# Editing a nanobody against the protease Prp

The target is the ribosomal processing cysteine protease Prp from Ruminococcus.

Target sequence: MMIKVEFFGNEPVYGFHITGHSDINPEGPEILCAAVSSAAYMTANTVTDVIHLEPELKVADGDMMLKVKTEQEAIRCRDLFDGLKLHLSAIAQDYPKYLIITNSEV

Starting nanobody, numbered sequentially rather than by an antibody scheme: AVQLQASGGGFVQPGGSLRLSCAASGFIFSLYTMGWFRQAPGKEREFVSYIRKFTGRTYYEDSVKGRFTISRDNSKNTVYLQMNSLRAEDTATYYCAASGVRIRSESNVAYWGQGTQVTVSS

Predicted complex (target, then binder):
Amino acid sequence: MMIKVEFFGNEPVYGFHITGHSDINPEGPEILCAAVSSAAYMTANTVTDVIHLEPELKVADGDMMLKVKTEQEAIRCRDLFDGLKLHLSAIAQDYPKYLIITNSEV
Amino acid sequence: AVQLQASGGGFVQPGGSLRLSCAASGFIFSLYTMGWFRQAPGKEREFVSYIRKFTGRTYYEDSVKGRFTISRDNSKNTVYLQMNSLRAEDTATYYCAASGVRIRSESNVAYWGQGTQVTVSS
Repeated sequence: MMIKVEFFGNEPVYGFHITGHSDINPEGPEILCAAVSSAAYMTANTVTDVIHLEPELKVADGDMMLKVKTEQEAIRCRDLFDGLKLHLSAIAQDYPKYLIITNSEV
Repeated sequence: AVQLQASGGGFVQPGGSLRLSCAASGFIFSLYTMGWFRQAPGKEREFVSYIRKFTGRTYYEDSVKGRFTISRDNSKNTVYLQMNSLRAEDTATYYCAASGVRIRSESNVAYWGQGTQVTVSS
């Protein structure tokens, strides 16, 4: 069981794709799924409701993808996406068996 | 586990009324935008209405404005759809939907209910 976080692009980051963050495992770290989910929702809601962008946004059970449409939009979200990456990377250092973080080209 | 239990569907004549309910569990209800979608046989599932988390602001598809009213009761973890002045074209399976993000389409919906059938026939 593994949570996978993929960040789109680098300098700037355009968005992310997270899977496995709603899996329930009674013998796994339930708190990890909650922590990742909370950070992802706060980030997405900040993009849509605070920054007021209209990103590509797809959500399903244990699958969430958000991607802003332009470089200008990514720059407006730079501190937010960098903060998410910093936060989740710190969690991944403590839970390397359960959380993996990758980057992909835009 | 997340559950959305929709009820209140049925058979009604044109011009009649129905009230749908959807009881939710397995998530913090007040942090979720709740909505209704519907699907007639052979058609794509379409947006009907949603009610935003926090503000309670409501949104309606144009064909139901003025006839349908969405509401929520956070103390009962329940969302409602009051449907008045029903027409034959309102016949569909009505699905309760929940999302922790804003809803623009069904691709923003995290959780779906099993649906409740509404049939409007003379």

All structures and binding effects described here are predictions, and none has been measured.

## Design 1: R52→L

R52, in the nanobody's CDR2, forms a salt bridge with target D49. What happens when leucine takes its place?

Result: The modelled interaction gets weaker, and the starting nanobody remains the running best. No reliable pose emerges. Leucine probably leaves the target's carboxylate without a polar partner.

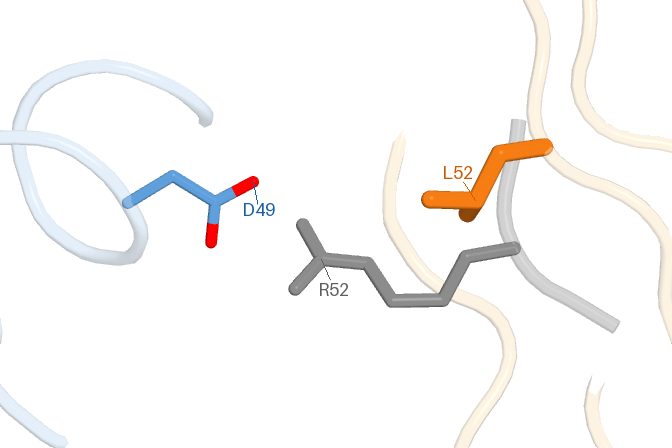
Binder edit R52→L beside target D49, with the old side chain in gray, the new one in orange and the target in blue. The close-ups each come from a single predicted structure, whose polar contacts are dashed; the description keeps to bonds found in a majority of the models.

## Design 2: V101→H

V101 in CDR3 rests against target Y41, L57 and V59. How does histidine fare on this patch?

Result: The edit is predicted to be very harmful, and the model cannot place the nanobody with confidence. A larger, polar ring plausibly fits poorly where valine meets hydrophobic side chains.

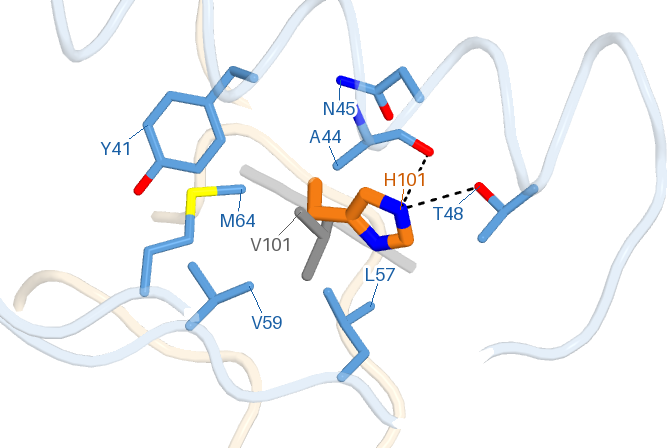
Binder edit V101→H among target residues including Y41, L57 and V59.

## Design 3: R102→H, S107→Y and N108→D

In CDR3, R102 lies against target T48 and forms a salt bridge with target E54. Binder S107 makes a backbone-to-backbone hydrogen bond with target V59, and binder N108 bonds to the backbone of target L57. What do histidine, tyrosine and aspartate do here?

Result: This design is far less likely to bind, by the model, and its pose is uncertain. Lost charge or crowding along the target's strand could be responsible, but the edits cannot be judged separately.

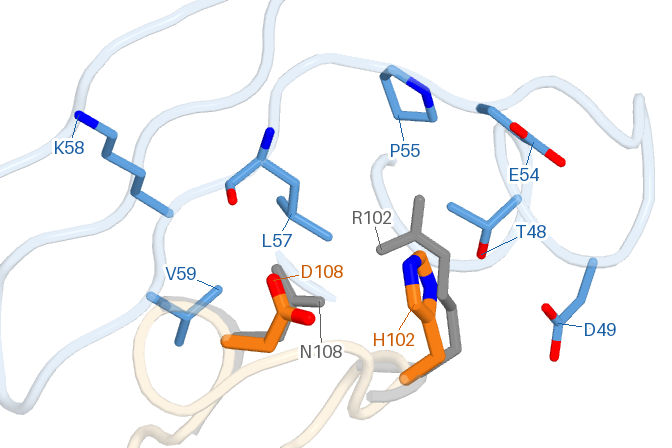
Binder edits R102→H and N108→D near target T48, E54, L57 and V59.

## Design 4: G100→N, R102→L and Y111→F

The backbone of binder G100 hydrogen-bonds to target N45, binder R102 engages target T48 and E54, and binder Y111 leans on target D61. How does CDR3 respond to asparagine, leucine and phenylalanine at these positions?

Result: The combination is predicted to be strongly deleterious, with no dependable pose. Leucine cannot pair with target E54, which is one possible cause, though the other edits may contribute.

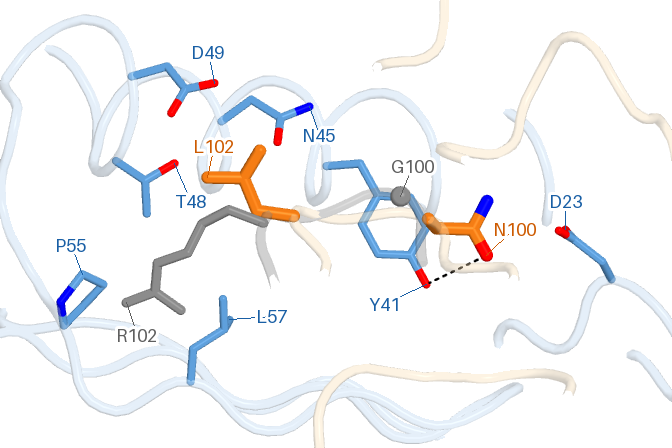
Binder edits R102→L and G100→N near target Y41, N45 and T48.

## Design 5: R104→H

R104 in CDR3 also forms a salt bridge with target E54. Can histidine stand in for it?

Result: The modelled interaction gets much weaker, and no trustworthy placement is found. Histidine is shorter and mostly uncharged at neutral pH, so the outcome suggests that binder R102 alone is not enough at this acidic site.

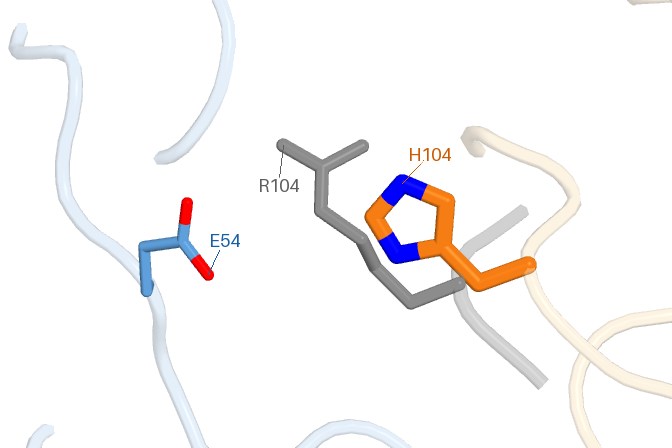
Binder edit R104→H beside target E54.

## Design 6: V101→Q, R102→L and N108→V

Binder V101 sits on target Y41, L57 and V59, binder R102 meets target T48 and E54, and binder N108 bonds to the backbone of target L57. What if the first becomes polar and the other two hydrophobic?

Result: By the model, binding becomes far less likely, and the contacts cannot be read reliably. Each edit reverses the character of an interface side chain, so any of them could contribute.

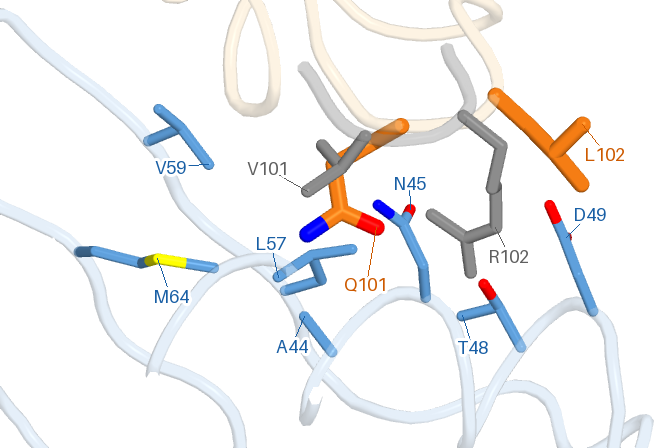
Binder edits V101→Q and R102→L, laid onto the earlier pose near target T48, L57 and V59.

## Design 7: R102→S

Binder R102 lies along target T48 and pairs its charged tip with target E54. What follows when it alone changes, to a small polar serine?

Result: This single edit is predicted to be very harmful, leaving the pose unresolved. Serine has neither arginine's length nor its charge, and the position probably relies on one or both.

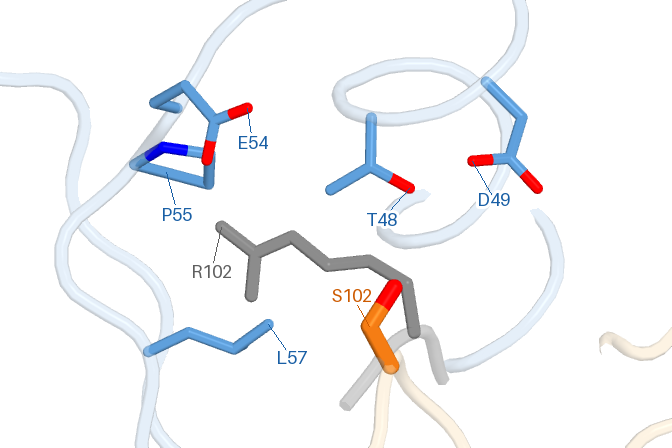
Binder edit R102→S near target T48, D49 and E54.

## Design 8: G100→D, N108→L and A110→G

In CDR3, G100 bonds through its backbone to target N45, N108 bonds to the backbone of target L57, and A110 only grazes target Y41, V59, A60 and D61. What comes of aspartate, leucine and glycine here?

Result: The modelled interaction gets much weaker, without a credible pose. Aspartate may be repelled by nearby target D23, and glycine may loosen the loop, but neither effect is isolated.

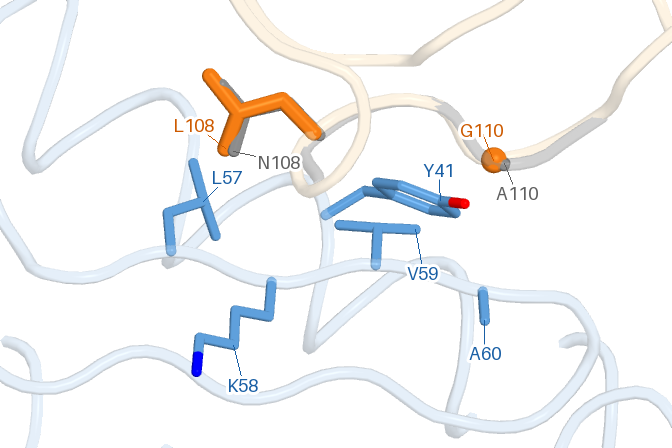
Binder edits N108→L and A110→G, laid onto the earlier pose near target L57, V59 and A60.

## Design 9: V101→N

Binder V101 contacts target Y41, L57 and V59. How does asparagine, similar in size but polar, compare?

Result: The nanobody is much less likely to bind, by the model, and cannot be placed reliably. Together with the histidine edit, this suggests that hydrophobic character matters here, beyond size alone.

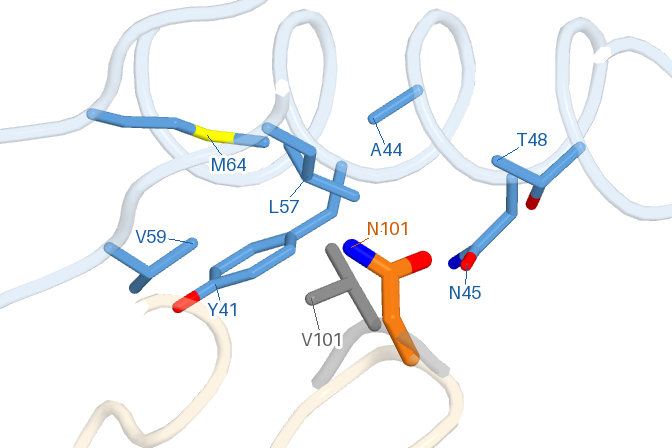
Binder edit V101→N, laid onto the earlier pose near target Y41, L57 and V59.

## Design 10: Y32→I

Y32 in CDR1 just brushes target Y41. What does trading its ring for isoleucine do?

Result: The edit is predicted to be neutral and is not kept. I32 has no lasting target contact, while binder Y111 gains a hydrogen bond to target D61. The original light touch probably contributes little.

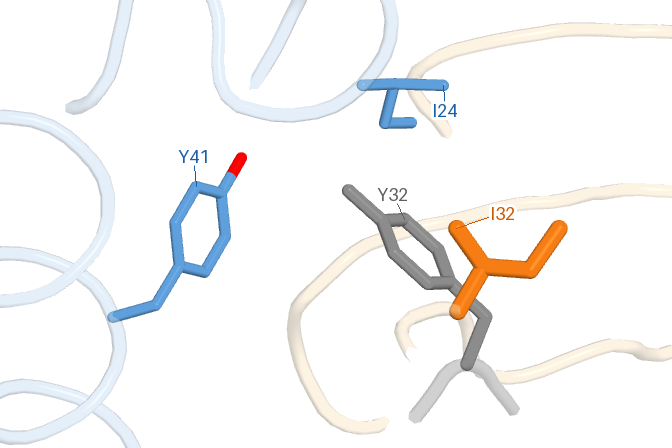
Binder edit Y32→I with target I24 and Y41.

## Design 11: V101→A, R102→H and S107→W

Binder V101 covers target Y41, L57 and V59, binder R102 engages target T48 and E54, and binder S107 pairs backbones with target V59. What happens when the first two shrink and the third becomes tryptophan?

Result: Together the edits are predicted to be highly deleterious, and the pose is unclear. Reduced packing, lost charge and added bulk are all plausible causes.

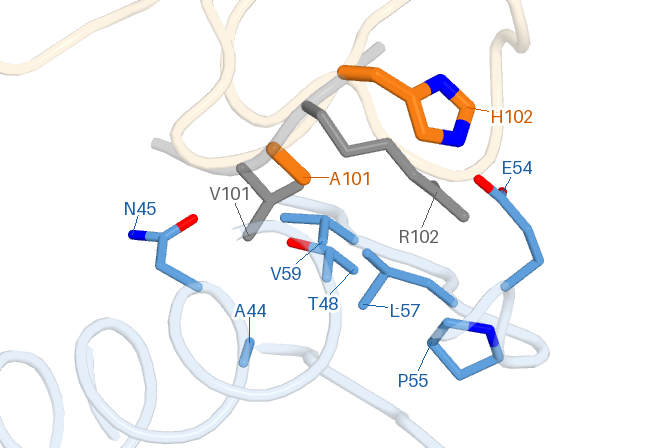
Binder edits R102→H and V101→A, laid onto the earlier pose near target T48, E54, L57 and V59.

## Design 12: R52→Y

The running best is still the starting nanobody, whose R52 forms a salt bridge with target D49. How does tyrosine serve in its place?

Result: The swap is predicted to be harmless, but brings no clear gain and is not carried forward. Y52 hydrogen-bonds to target D49. Unlike leucine, it offers a far-reaching polar group, which seems to compensate for the lost charge.

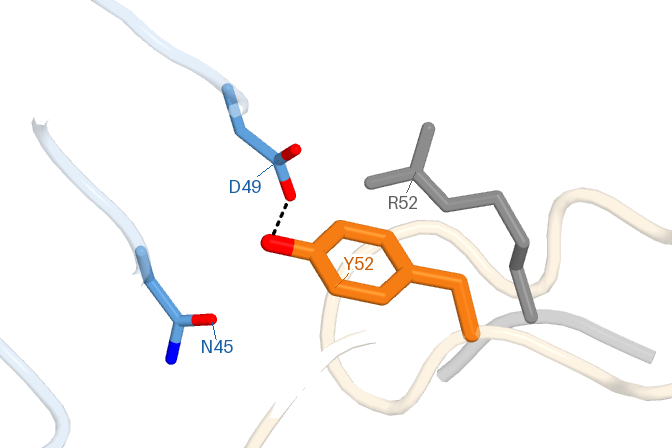
Binder edit R52→Y with target N45 and D49.

## Design 13: F54→G, N108→E and A110→L

F54 in CDR2 has no consistent target contact. In CDR3, N108 bonds to the backbone of target L57, and A110 skims target Y41, V59, A60 and D61. What do glycine, glutamate and leucine bring?

Result: The modelled interaction gets stronger, and this design becomes the running best with all three edits. G54 makes no regular contact, E108 rests on target L57 in place of the hydrogen bond, and L110 lies against target V59, A60 and D61.

Elsewhere, binder R52 gains a hydrogen bond to target N45. Binder S107 now bonds to the backbone of target L57 and touches target K58, while binder Y111 loses its packing against target D61. Leucine may fill space that alanine leaves open along the strand, although no single edit can be credited.

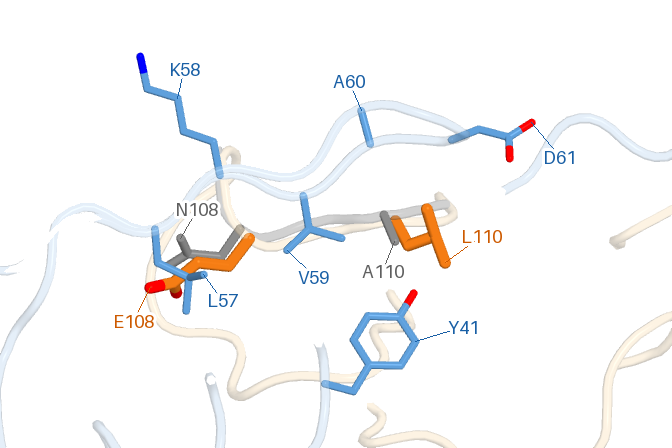
Binder edits A110→L and N108→E along target L57, K58, V59, A60 and D61.

## Design 14: R52→K

Binder R52 now hydrogen-bonds to target N45 as well as pairing with target D49. Is lysine, with the same charge, equivalent?

Result: The edit is predicted to be harmful, so arginine stays. K52 keeps the salt bridge but loses the bond to target N45. Alongside leucine and tyrosine, this suggests that reach and hydrogen-bond geometry matter more here than charge alone.

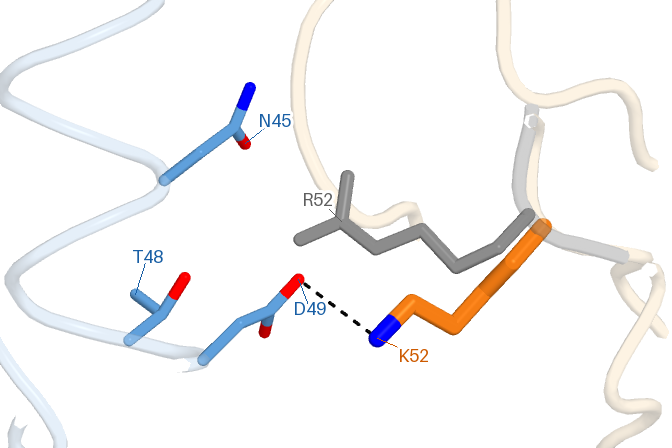
Binder edit R52→K with target N45, T48 and D49.

## Design 15: G100→R

G100 in CDR3 has no side chain and bonds to target N45 through its backbone. What does a long, positive arginine do here?

Result: This design is more likely to bind, by the model, and becomes the running best. R100 keeps the backbone bond and settles against target Y41, while binder L110 loses its packing with target D61. Covering the aromatic ring probably helps, and the charge may suit nearby target D23.

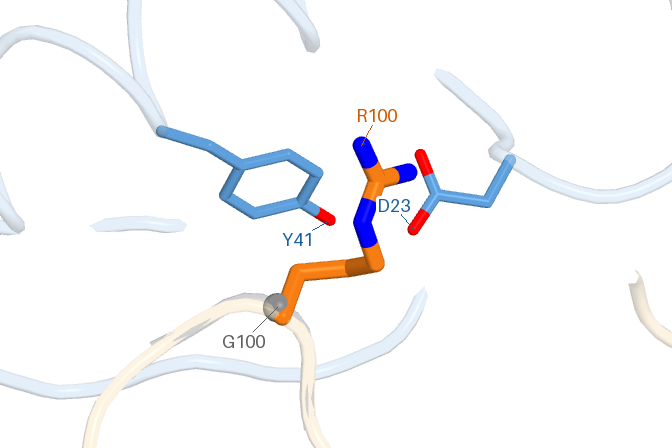
Binder edit G100→R with target D23 and Y41.

## Design 16: R100→Q, E108→Q and L110→A

Binder R100 contacts target Y41 and N45, binder E108 rests on target L57, and binder L110 covers target V59 and A60. What if both charged residues become glutamine and leucine reverts to alanine?

Result: The modelled interaction gets much weaker, and the edits are dropped. Q100 keeps arginine's contacts, and Q108 stays on target L57 and adds a bond to its backbone, while binder S107 loses its own bond there. A110 scarcely reaches target V59. Lost leucine packing is a plausible cause, but the altered charges may also count.

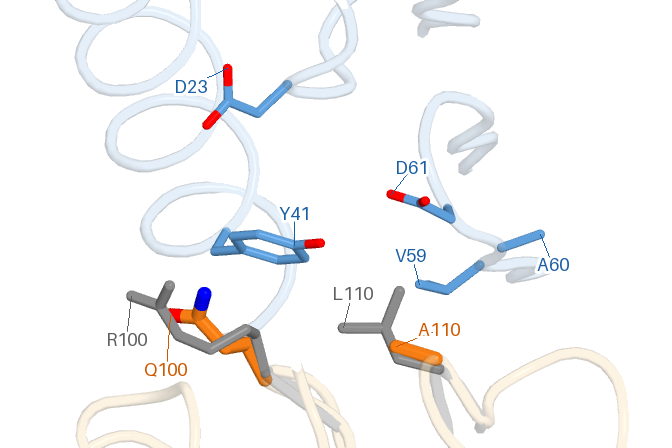
Binder edits R100→Q and L110→A near target D23, Y41, V59 and A60.

## Design 17: L31→A

L31 in CDR1 makes no persistent contact with the target. Does trimming it to alanine matter?

Result: The design is about as likely to bind, by the model, and the running best is unchanged. A31 also lacks a stable contact, and binder V101 loses its packing against target Y41. Position 31 appears to be peripheral.

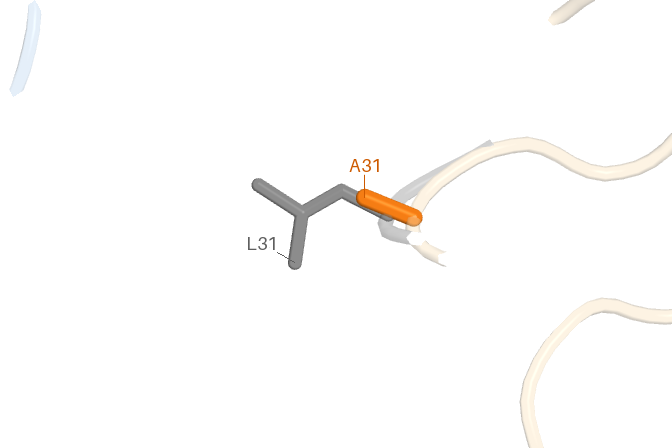
Binder edit L31→A, with no target residue close enough to be drawn.

## Design 18: R52→N, R100→V and E108→W

Binder R52 engages target N45 and D49, binder R100 meets target Y41 and N45, and binder E108 touches target L57. How do two shorter side chains and a tryptophan fare?

Result: The set is predicted to be strongly deleterious and is not kept. With no reliable pose, the cause is uncertain. Removing two arginines from an acidic surface may be costly, and tryptophan may crowd the strand.

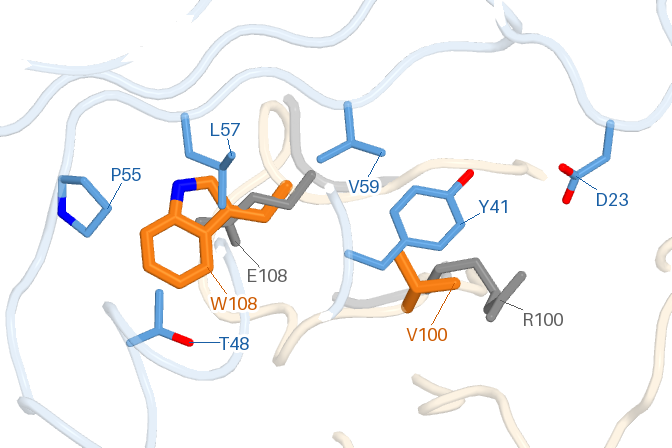
Binder edits E108→W and R100→V near target D23, Y41 and L57.

## Design 19: K53→A

K53 in CDR2 hydrogen-bonds to target N45 in the starting nanobody, but only grazes it in the running best. What does shortening it to alanine do?

Result: The edit is predicted to be beneficial, and this design becomes the running best. A53 has no sustained target contact, so its contacts do not explain the gain. Removing a flexible charge that lacks a good partner is one possibility.

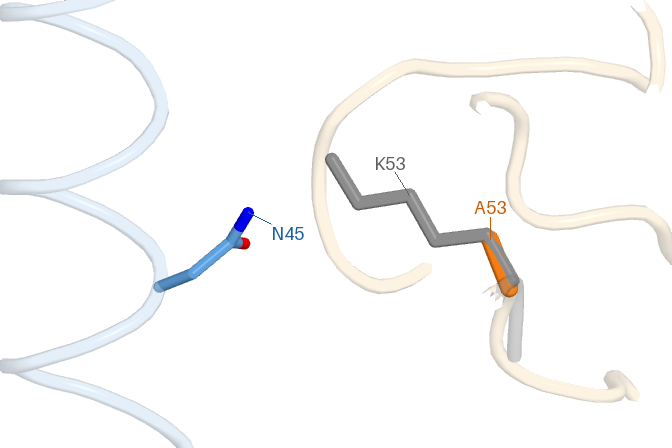
Binder edit K53→A beside target N45.

## The overall best: K53→A, F54→G, G100→R, N108→E and A110→L

Design 19 is the overall best. Its modelled interaction is much stronger than the starting nanobody's, though confidence in the predicted interface is only moderate. In this complex, binder R100 also forms a salt bridge with target D23, and binder Y111 rests against target I24.

Final sequence: AVQLQASGGGFVQPGGSLRLSCAASGFIFSLYTMGWFRQAPGKEREFVSYIRAGTGRTYYEDSVKGRFTISRDNSKNTVYLQMNSLRAEDTATYYCAASRVRIRSESEVLYWGQGTQVTVSS

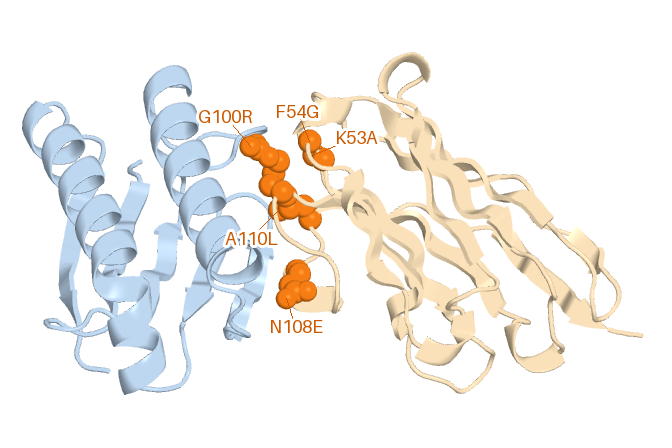
The whole final complex, with the target in pale blue, the binder in pale orange and the side chains that differ from the start as orange spheres.

## What this target wants from a binder

The predictions favor an interface carried mainly by CDR3, with arginines facing the target's acidic residues. Binder R102 and R104 both pair with target E54, and binder R100 reaches target D23 while covering target Y41. From CDR2, R52 engages N45 and D49 on the target's helix. That position appears to need a long hydrogen-bonding side chain, with tyrosine a neutral substitute in the starting nanobody.

Along the target's strand from L57 to A60, the predictions favor hydrophobic packing beside backbone hydrogen bonds. Binder V101 supplies a compact nonpolar side chain, and binder S107 pairs with the strand. Binder E108 and L110 add packing, although their support comes only from combined edits.

The predictions argue against polar residues at binder position 101, shorter uncharged ones at 102 or 104, and leucine or lysine at 52. They tolerate the smaller side chains tried at binder positions 31 and 32, and prefer alanine to a barely engaged lysine at 53.